Minibinder design against a Dinghuibacter CRP-like protein

The target is a CRP-like cAMP-binding protein from Dinghuibacter. Its binding site is mostly helical, with leucines and aromatic side chains lying alongside charged residues from the helices and neighbouring strands and loops. All structures here are predictions, and each outcome is computed from the modelled interface, not measured.

Target sequence: MNDFFNTINDIVPLAKEVQMALAKTIRILRLERGQPWIREGDSAHHLAFISEGYLRKYRLREGREVTEGFYFDNAFAADLPPVLTGRPVRCSLVAMERTELFLLPYAVLGMLARDHPSIEHLVRTLVERDFIAWYYRYMELLTTPLPERYVQFVQDHPLVLERAEARHVATFLGMTNQQFSRARAGHA

Starting binder, 68 residues: MNLKDLSNREKIGFIFVLQNIVNGEDFDEDDDELEKFGISKDLIEVMLKIAKKHGMKKLTKKLKKLKK

Here is the predicted structure of the unmutated complex.
Amino acid sequence: MNDFFNTINDIVPLAKEVQMALAKTIRILRLERGQPWIREGDSAHHLAFISEGYLRKYRLREGREVTEGFYFDNAFAADLPPVLTGRPVRCSLVAMERTELFLLPYAVLGMLARDHPSIEHLVRTLVERDFIAWYYRYMELLTTPLPERYVQFVQDHPLVLERAEARHVATFLGMTNQQFSRARAGHA
Amino acid sequence: MNLKDLSNREKIGFIFVLQNIVNGEDFDEDDDELEKFGISKDLIEVMLKIAKKHGMKKLTKKLKKLKK
């Protein structure tokens, strides 16, 4: 709980009564390694804060897993397009180790944002951060040659490279395992 | 209009379009639902400029199909 409000306070200070209102909305979900929070086909209803562990977001492309993101402790995780489209999610989010999530219903966040400018500011910032991350990732996948993708990844995400399985990092970068191994060998 | 001028809904719509292009997926949405998905006429124009600048043929083709 302290890490949750510390993370939020780095974005926007919350008054005590706003913190209490937000705290009342939280449900705690605990997952073992391999257990999903969200499965492809589910309806998306919650934002998650990861208090412990980490999640991997992936989707199936022609029957193969393609990693779309890694979410570590003290970060928020979501899949935003279904919030607007109302359609089932096209991805899965799975615990890669023992993980604890604080779940915040989107509907309640919407009501709180209407009544509290600080919550509106928080929501706006989280959407912008998610947009920046996905925009640069997708533009990189569509425009950047493979050797440059690996170099940029090592510079920007050393924790992911250290903690995640190489095959999942490879699909995140749009590489085969062979391409990833070659890029890593040439960089070192 | 620039990326920084996009609304939150338009930013989410941008993610949705790029997500479909990257994954080799197509979406067949009615014009009425495009607004719901955050895919405004302004967003389409911003994305077209970016797609043309980078020679992104699939994205350009999709955006032209969405444009009325």

The starting binder lays its first helix across the site. Binder I12, I15 and L18 meet a surface formed by target P81, L84, V127, F131, W134, Y135 and Y138, while the end of the helix and the following loop face target R59, R61, R87 and R90. Each round mutates the current lead, initially this design, and is compared with it.

Round 1 combines V22→L, near the end of the binder's first helix, with E29→Q in the following loop, and the design ranks lower. Leucine still touches target Y138 and L142 but lacks the backbone hydrogen bond that V22 makes to target R61. Neutral glutamine gives up the salt bridge from E29 to target R87 and finds no lasting replacement. Either loss could matter, and the pairing leaves their shares unknown.

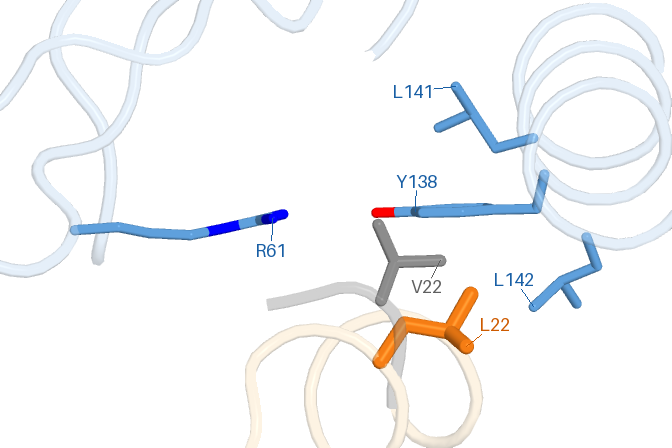
V22→L beside target R61, Y138, L141 and L142, with the old side chain gray, the new one orange and target residues blue. Only one of the repeated predictions is pictured each time, with dashes for its possible hydrogen bonds; the text follows the consensus of the predictions, so the two can differ.

Round 2 makes G38→A in the loop after the binder's second helix, giving a better predicted binder. The glycine only grazes target L84 and the alanine has no consistent contact, so direct interactions do not explain the gain. Alanine may restrict the loop and shift how the binder sits. Elsewhere, binder N20 gains a hydrogen bond to target R90 and binder E33 reaches target T85, while the E29 salt bridge disappears. A38 is carried forward in the current lead.

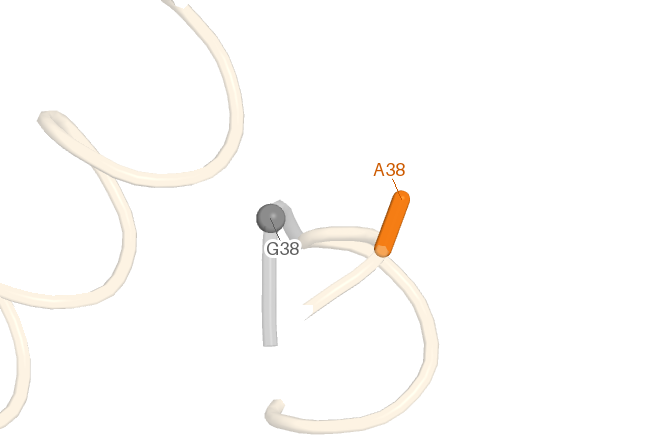
G38→A, with the old binder laid onto the new pose and no target residue close enough to draw.

Round 3 tries L43→E in the binder's third helix, and it ranks lower. Neither side chain keeps in touch with the target, and the few contacts gained elsewhere do not account for the drop. Replacing a hydrophobic residue with a charge may disturb the binder's own packing.

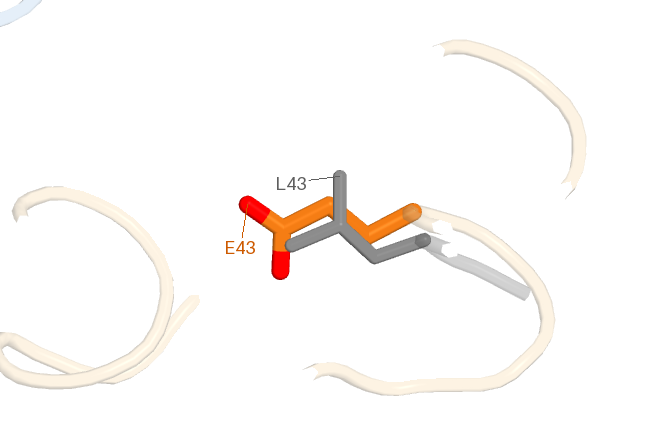
L43→E, with no target residue near enough to be shown.

Round 4 introduces Q19→W in the first helix and yields a much poorer predicted binder. In the current lead, the glutamine lies against target W134 and hydrogen-bonds to target R59. Tryptophan spreads over target P81, P82, R87, R90 and W134, but the bond to R59 goes, and binder I12 loses target L80 and P81. The large ring probably displaces the helix as well as removing a useful polar group.

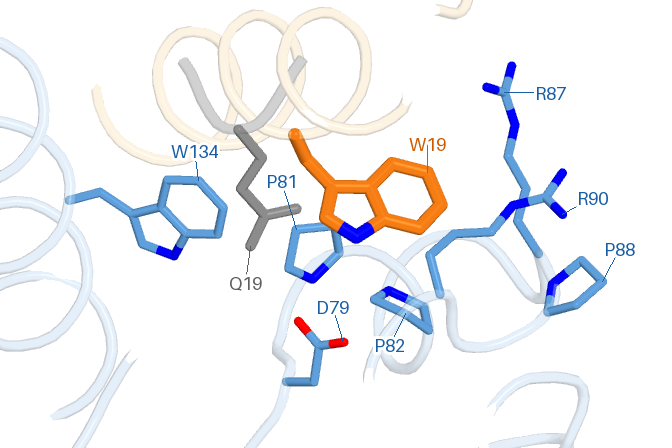
Q19→W among target D79, P81, P82, R87, P88, R90 and W134.

Round 5 pairs F16→L with Q19→L, one helical turn apart, and ranks far lower. The pair removes the aromatic ring resting on target P81 and the amide that bonds to target R59. The model cannot place this binder reliably, so the new contacts are unknown and neither mutation can be singled out.

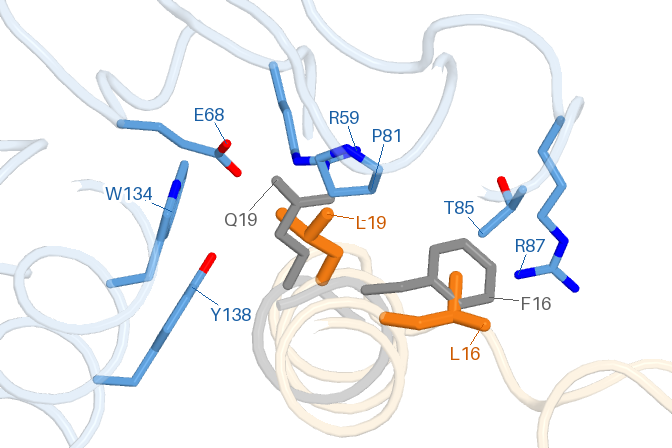
F16→L and Q19→L, shown with target R59, E68, P81, T85, R87, W134 and Y138.

In round 6, V22→F produces a poorer predicted binder. Valine in the current lead sits against target W134 and Y138. Phenylalanine leaves both for target V66, R137 and L141, and binder L18 loses target Y135. A backbone hydrogen bond to target R61 forms, but the ring seems too large for the spot valine occupies.

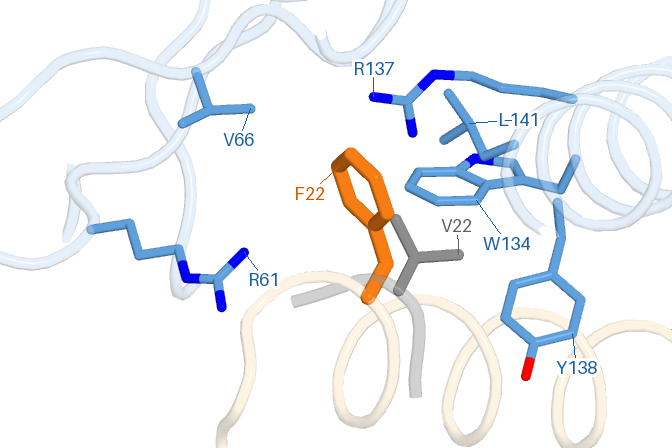
V22→F with target R61, V66, W134, R137, Y138 and L141.

Round 7 brings Q19→M and N23→D together, and the result ranks much lower. Methionine touches target R59 and Y138, but cannot reproduce glutamine's hydrogen bond and leaves target W134. Aspartate trades asparagine's hydrogen bond to target E68 for salt bridges with target R59 and R61. Those look attractive, yet binder R9, I12 and F16 each lose a contact further back along the helix. The two effects cannot be separated, although all three designs lacking Q19 fare badly, which suggests its amide suits this partly polar spot.

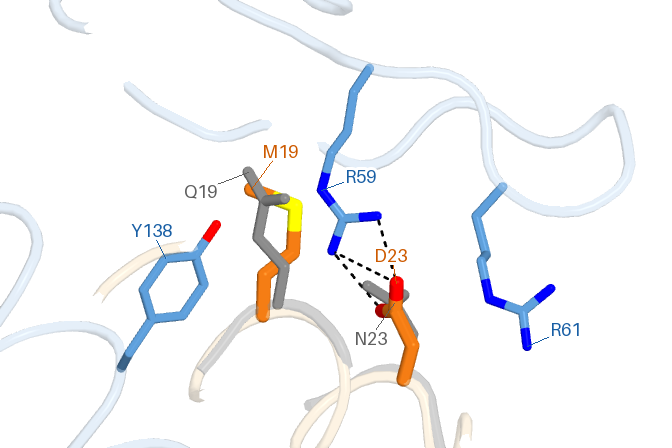
Q19→M and N23→D near target R59, R61 and Y138, with the old binder laid onto the new pose.

Round 8 changes N23→S alone, and the design ranks about level with the current lead. The shorter residue lets go of target R59 and E68 and makes a backbone hydrogen bond to target R61, while binder Q19 gains a hydrogen bond to target D79. The end of the helix apparently accepts more than one polar arrangement. N23 stays.

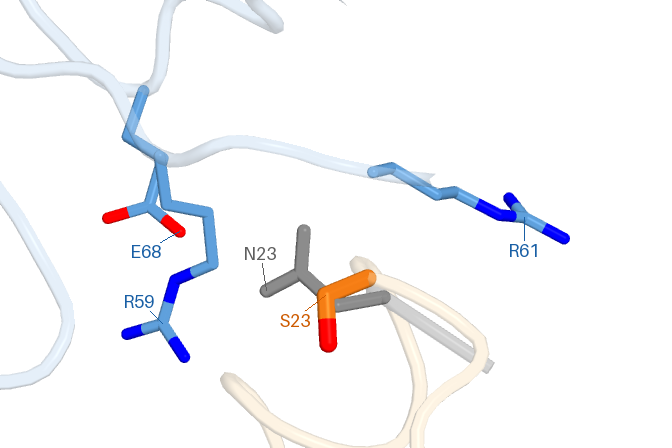
N23→S next to target R59, R61 and E68.

With L3→F, near the binder's N-terminus, round 9 gives a comparable predicted binder. Leucine touches target F131, and phenylalanine keeps that contact while adding target Y135. The extra aromatic surface brings no clear benefit, perhaps because it sits on a flexible tail, and L3 is retained.

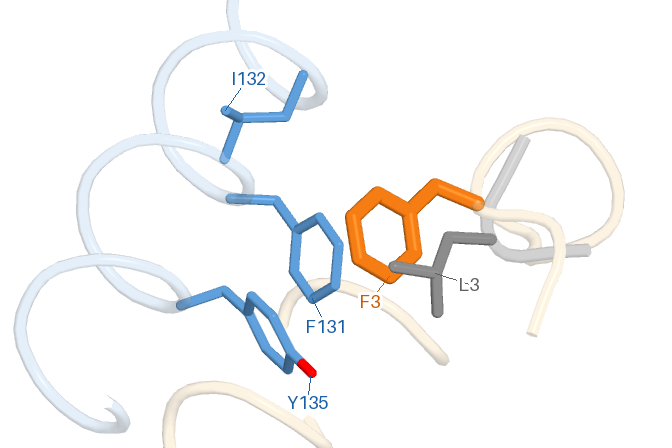
L3→F alongside target F131, I132 and Y135.

Round 10 makes L18→V in the middle of the first helix, which ranks far lower. Leucine reaches target Y135 and Y138, whereas the shorter valine meets only target W134. The hydrogen bond from binder N23 to target E68 is also lost. Valine probably leaves the space by the two tyrosines underfilled, and it is generally less favourable in a helix.

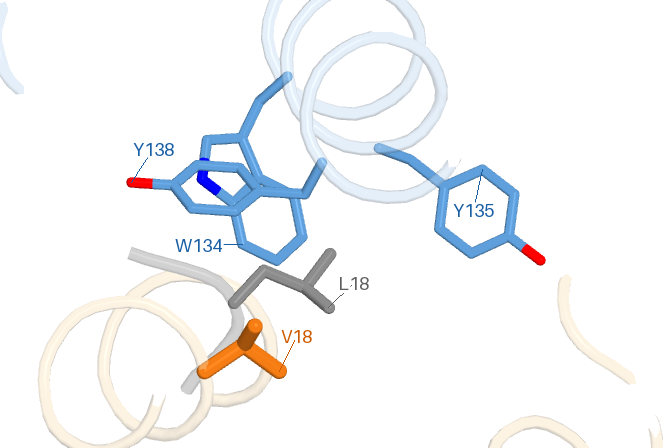
L18→V facing target W134, Y135 and Y138.

Round 11 tests V22→I, and this is a better predicted binder. Isoleucine keeps valine's contacts with target W134 and Y138, adds target R137 and makes the backbone hydrogen bond to target R61. Binder L18 also gains target W134. Since F22 makes the same hydrogen bond, shape is the likelier explanation: isoleucine adds one carbon while keeping valine's branch near the backbone, which leucine and phenylalanine lack. I22 joins A38 in the current lead.

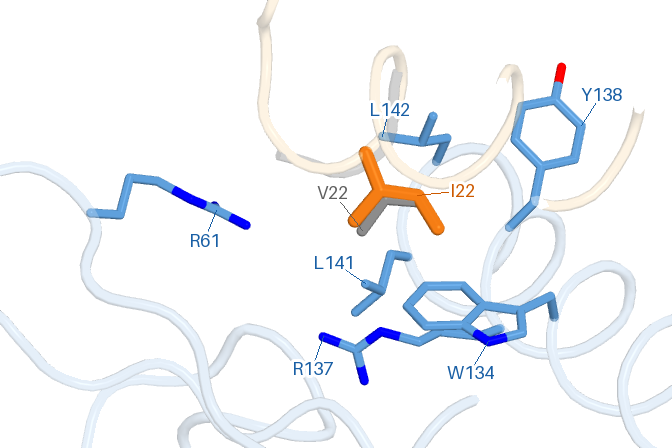
V22→I surrounded by target R61, W134, R137, Y138, L141 and L142.

Round 12 substitutes L18→F and gives a far poorer predicted binder. Leucine now touches target W134, Y135 and Y138 together. Phenylalanine exchanges Y135 for target M139, while binder I21 loses target Y138 and binder I15 loses target D130. Taken with the valine result, this suggests a close-fitting space that tolerates neither a shorter side chain nor a bulky ring.

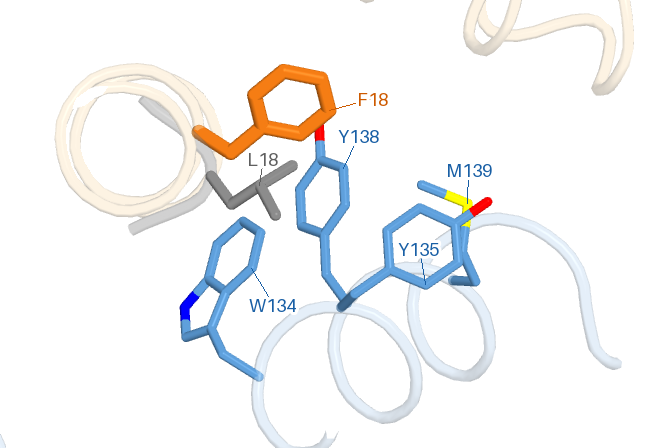
L18→F against target W134, Y135, Y138 and M139.

In round 13, I15→Y, also in the first helix, ranks much lower. Tyrosine keeps isoleucine's contacts with target P81, D130, F131 and W134 and adds a hydrogen bond to D130. Further along, however, binder L18 loses target W134 and binder I21 loses target Y138. The ring may prop the helix away from the aromatic surface, at a cost the new bond cannot repay.

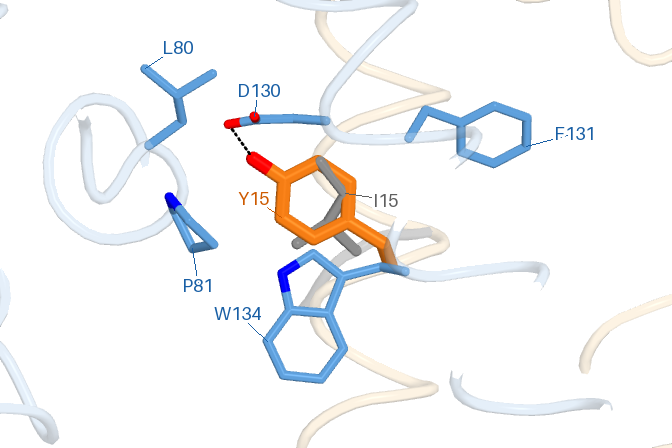
I15→Y with target L80, P81, D130, F131 and W134.

Round 14 couples K11→L in the first helix with F27→I in the following loop, and the design ranks higher. The lysine, salt-bridged to target E128 in the starting design, by now only lies against target V127 and F131. Leucine keeps both and adds a contact with E128, a plausible fit for this largely hydrophobic patch. Binder L3 and L6 gain backbone hydrogen bonds to target R124, though binder F16 and E33 lose target R90. Position 27 has no regular target contact before or after, but it could affect the binder's fold, so the credit belongs to the pair. Both mutations enter the current lead.

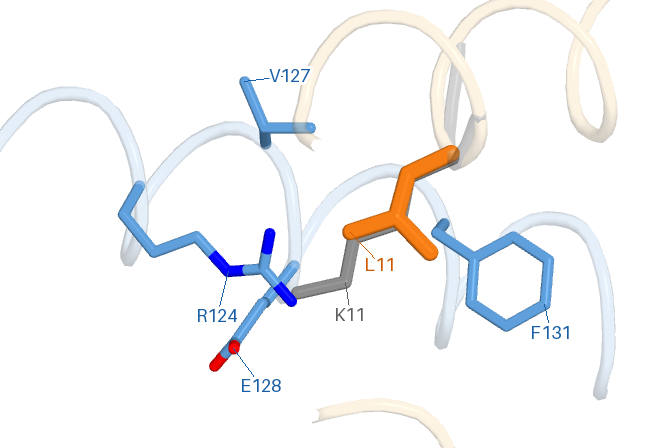
K11→L near target R124, V127, E128 and F131.

Round 15 lengthens an acidic loop residue with D31→E, leaving the rank essentially unchanged. Both side chains form a salt bridge with target R87, and glutamate also lies against it. Charge seems to count for more than reach here, and D31 remains.

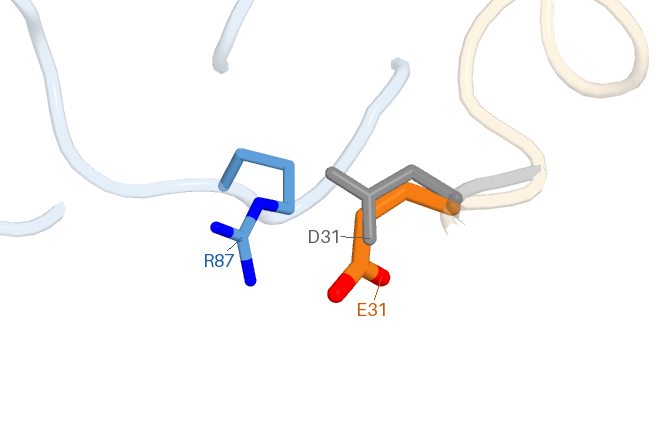
D31→E beside target R87.

Round 16 makes N23→A and E25→G where the first helix runs into the loop, and the result is a poorer predicted binder. Alanine bonds to target R61 through its backbone but drops asparagine's contacts with target R59 and E68. Glycine removes the salt bridges to target R59 and R90, and binder Q19 also loses its bond to R59. Because serine at position 23 is tolerated, the missing glutamate is the likelier cause, though no variant isolates it.

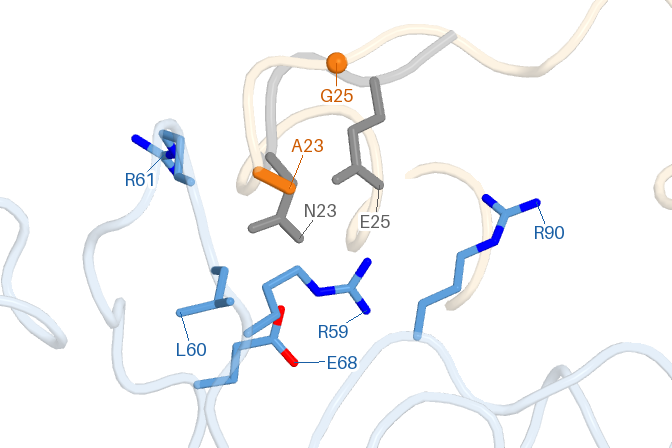
N23→A and E25→G with target R59, L60, R61, E68 and R90.

The best design overall comes from round 14 and carries K11→L, V22→I, F27→I and G38→A. It ranks far higher than the starting binder, and its interface is predicted with confidence.

Final binder: MNLKDLSNRELIGFIFVLQNIINGEDIDEDDDELEKFAISKDLIEVMLKIAKKHGMKKLTKKLKKLKK

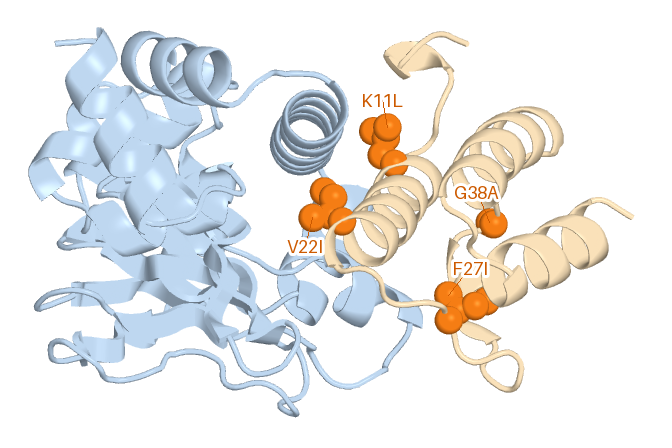
The whole final complex, with the target pale blue, the binder pale orange and side chains that differ from the start as orange spheres.

The predictions favor a helix that presents medium-sized aliphatic side chains to the target's hydrophobic surface. Binder I15 sits by target P81, F131 and W134, binder L18 by target W134, Y135 and Y138, and binder I22 by target W134, R137, Y138 and L141. Binder I12 and L11 extend this face toward target V127, although L11 is tested only together with I27. Around it, the models favor polar partners: glutamine at binder position 19 for target R59 and D79, a small polar residue at 23, and acidic residues at 25 for target R59 and R90 and at 31 for target R87.

The changes to avoid, by these predictions, are aromatic rings at binder positions 15, 18, 19 and 22, a shorter side chain at 18, and stripping the polar groups that face the target's arginines. Away from the interface, the models prefer alanine to glycine at binder position 38 and leucine to glutamate at 43. An added contact or hydrogen bond is no guarantee of a better predicted binder when neighbouring residues lose their places on the target.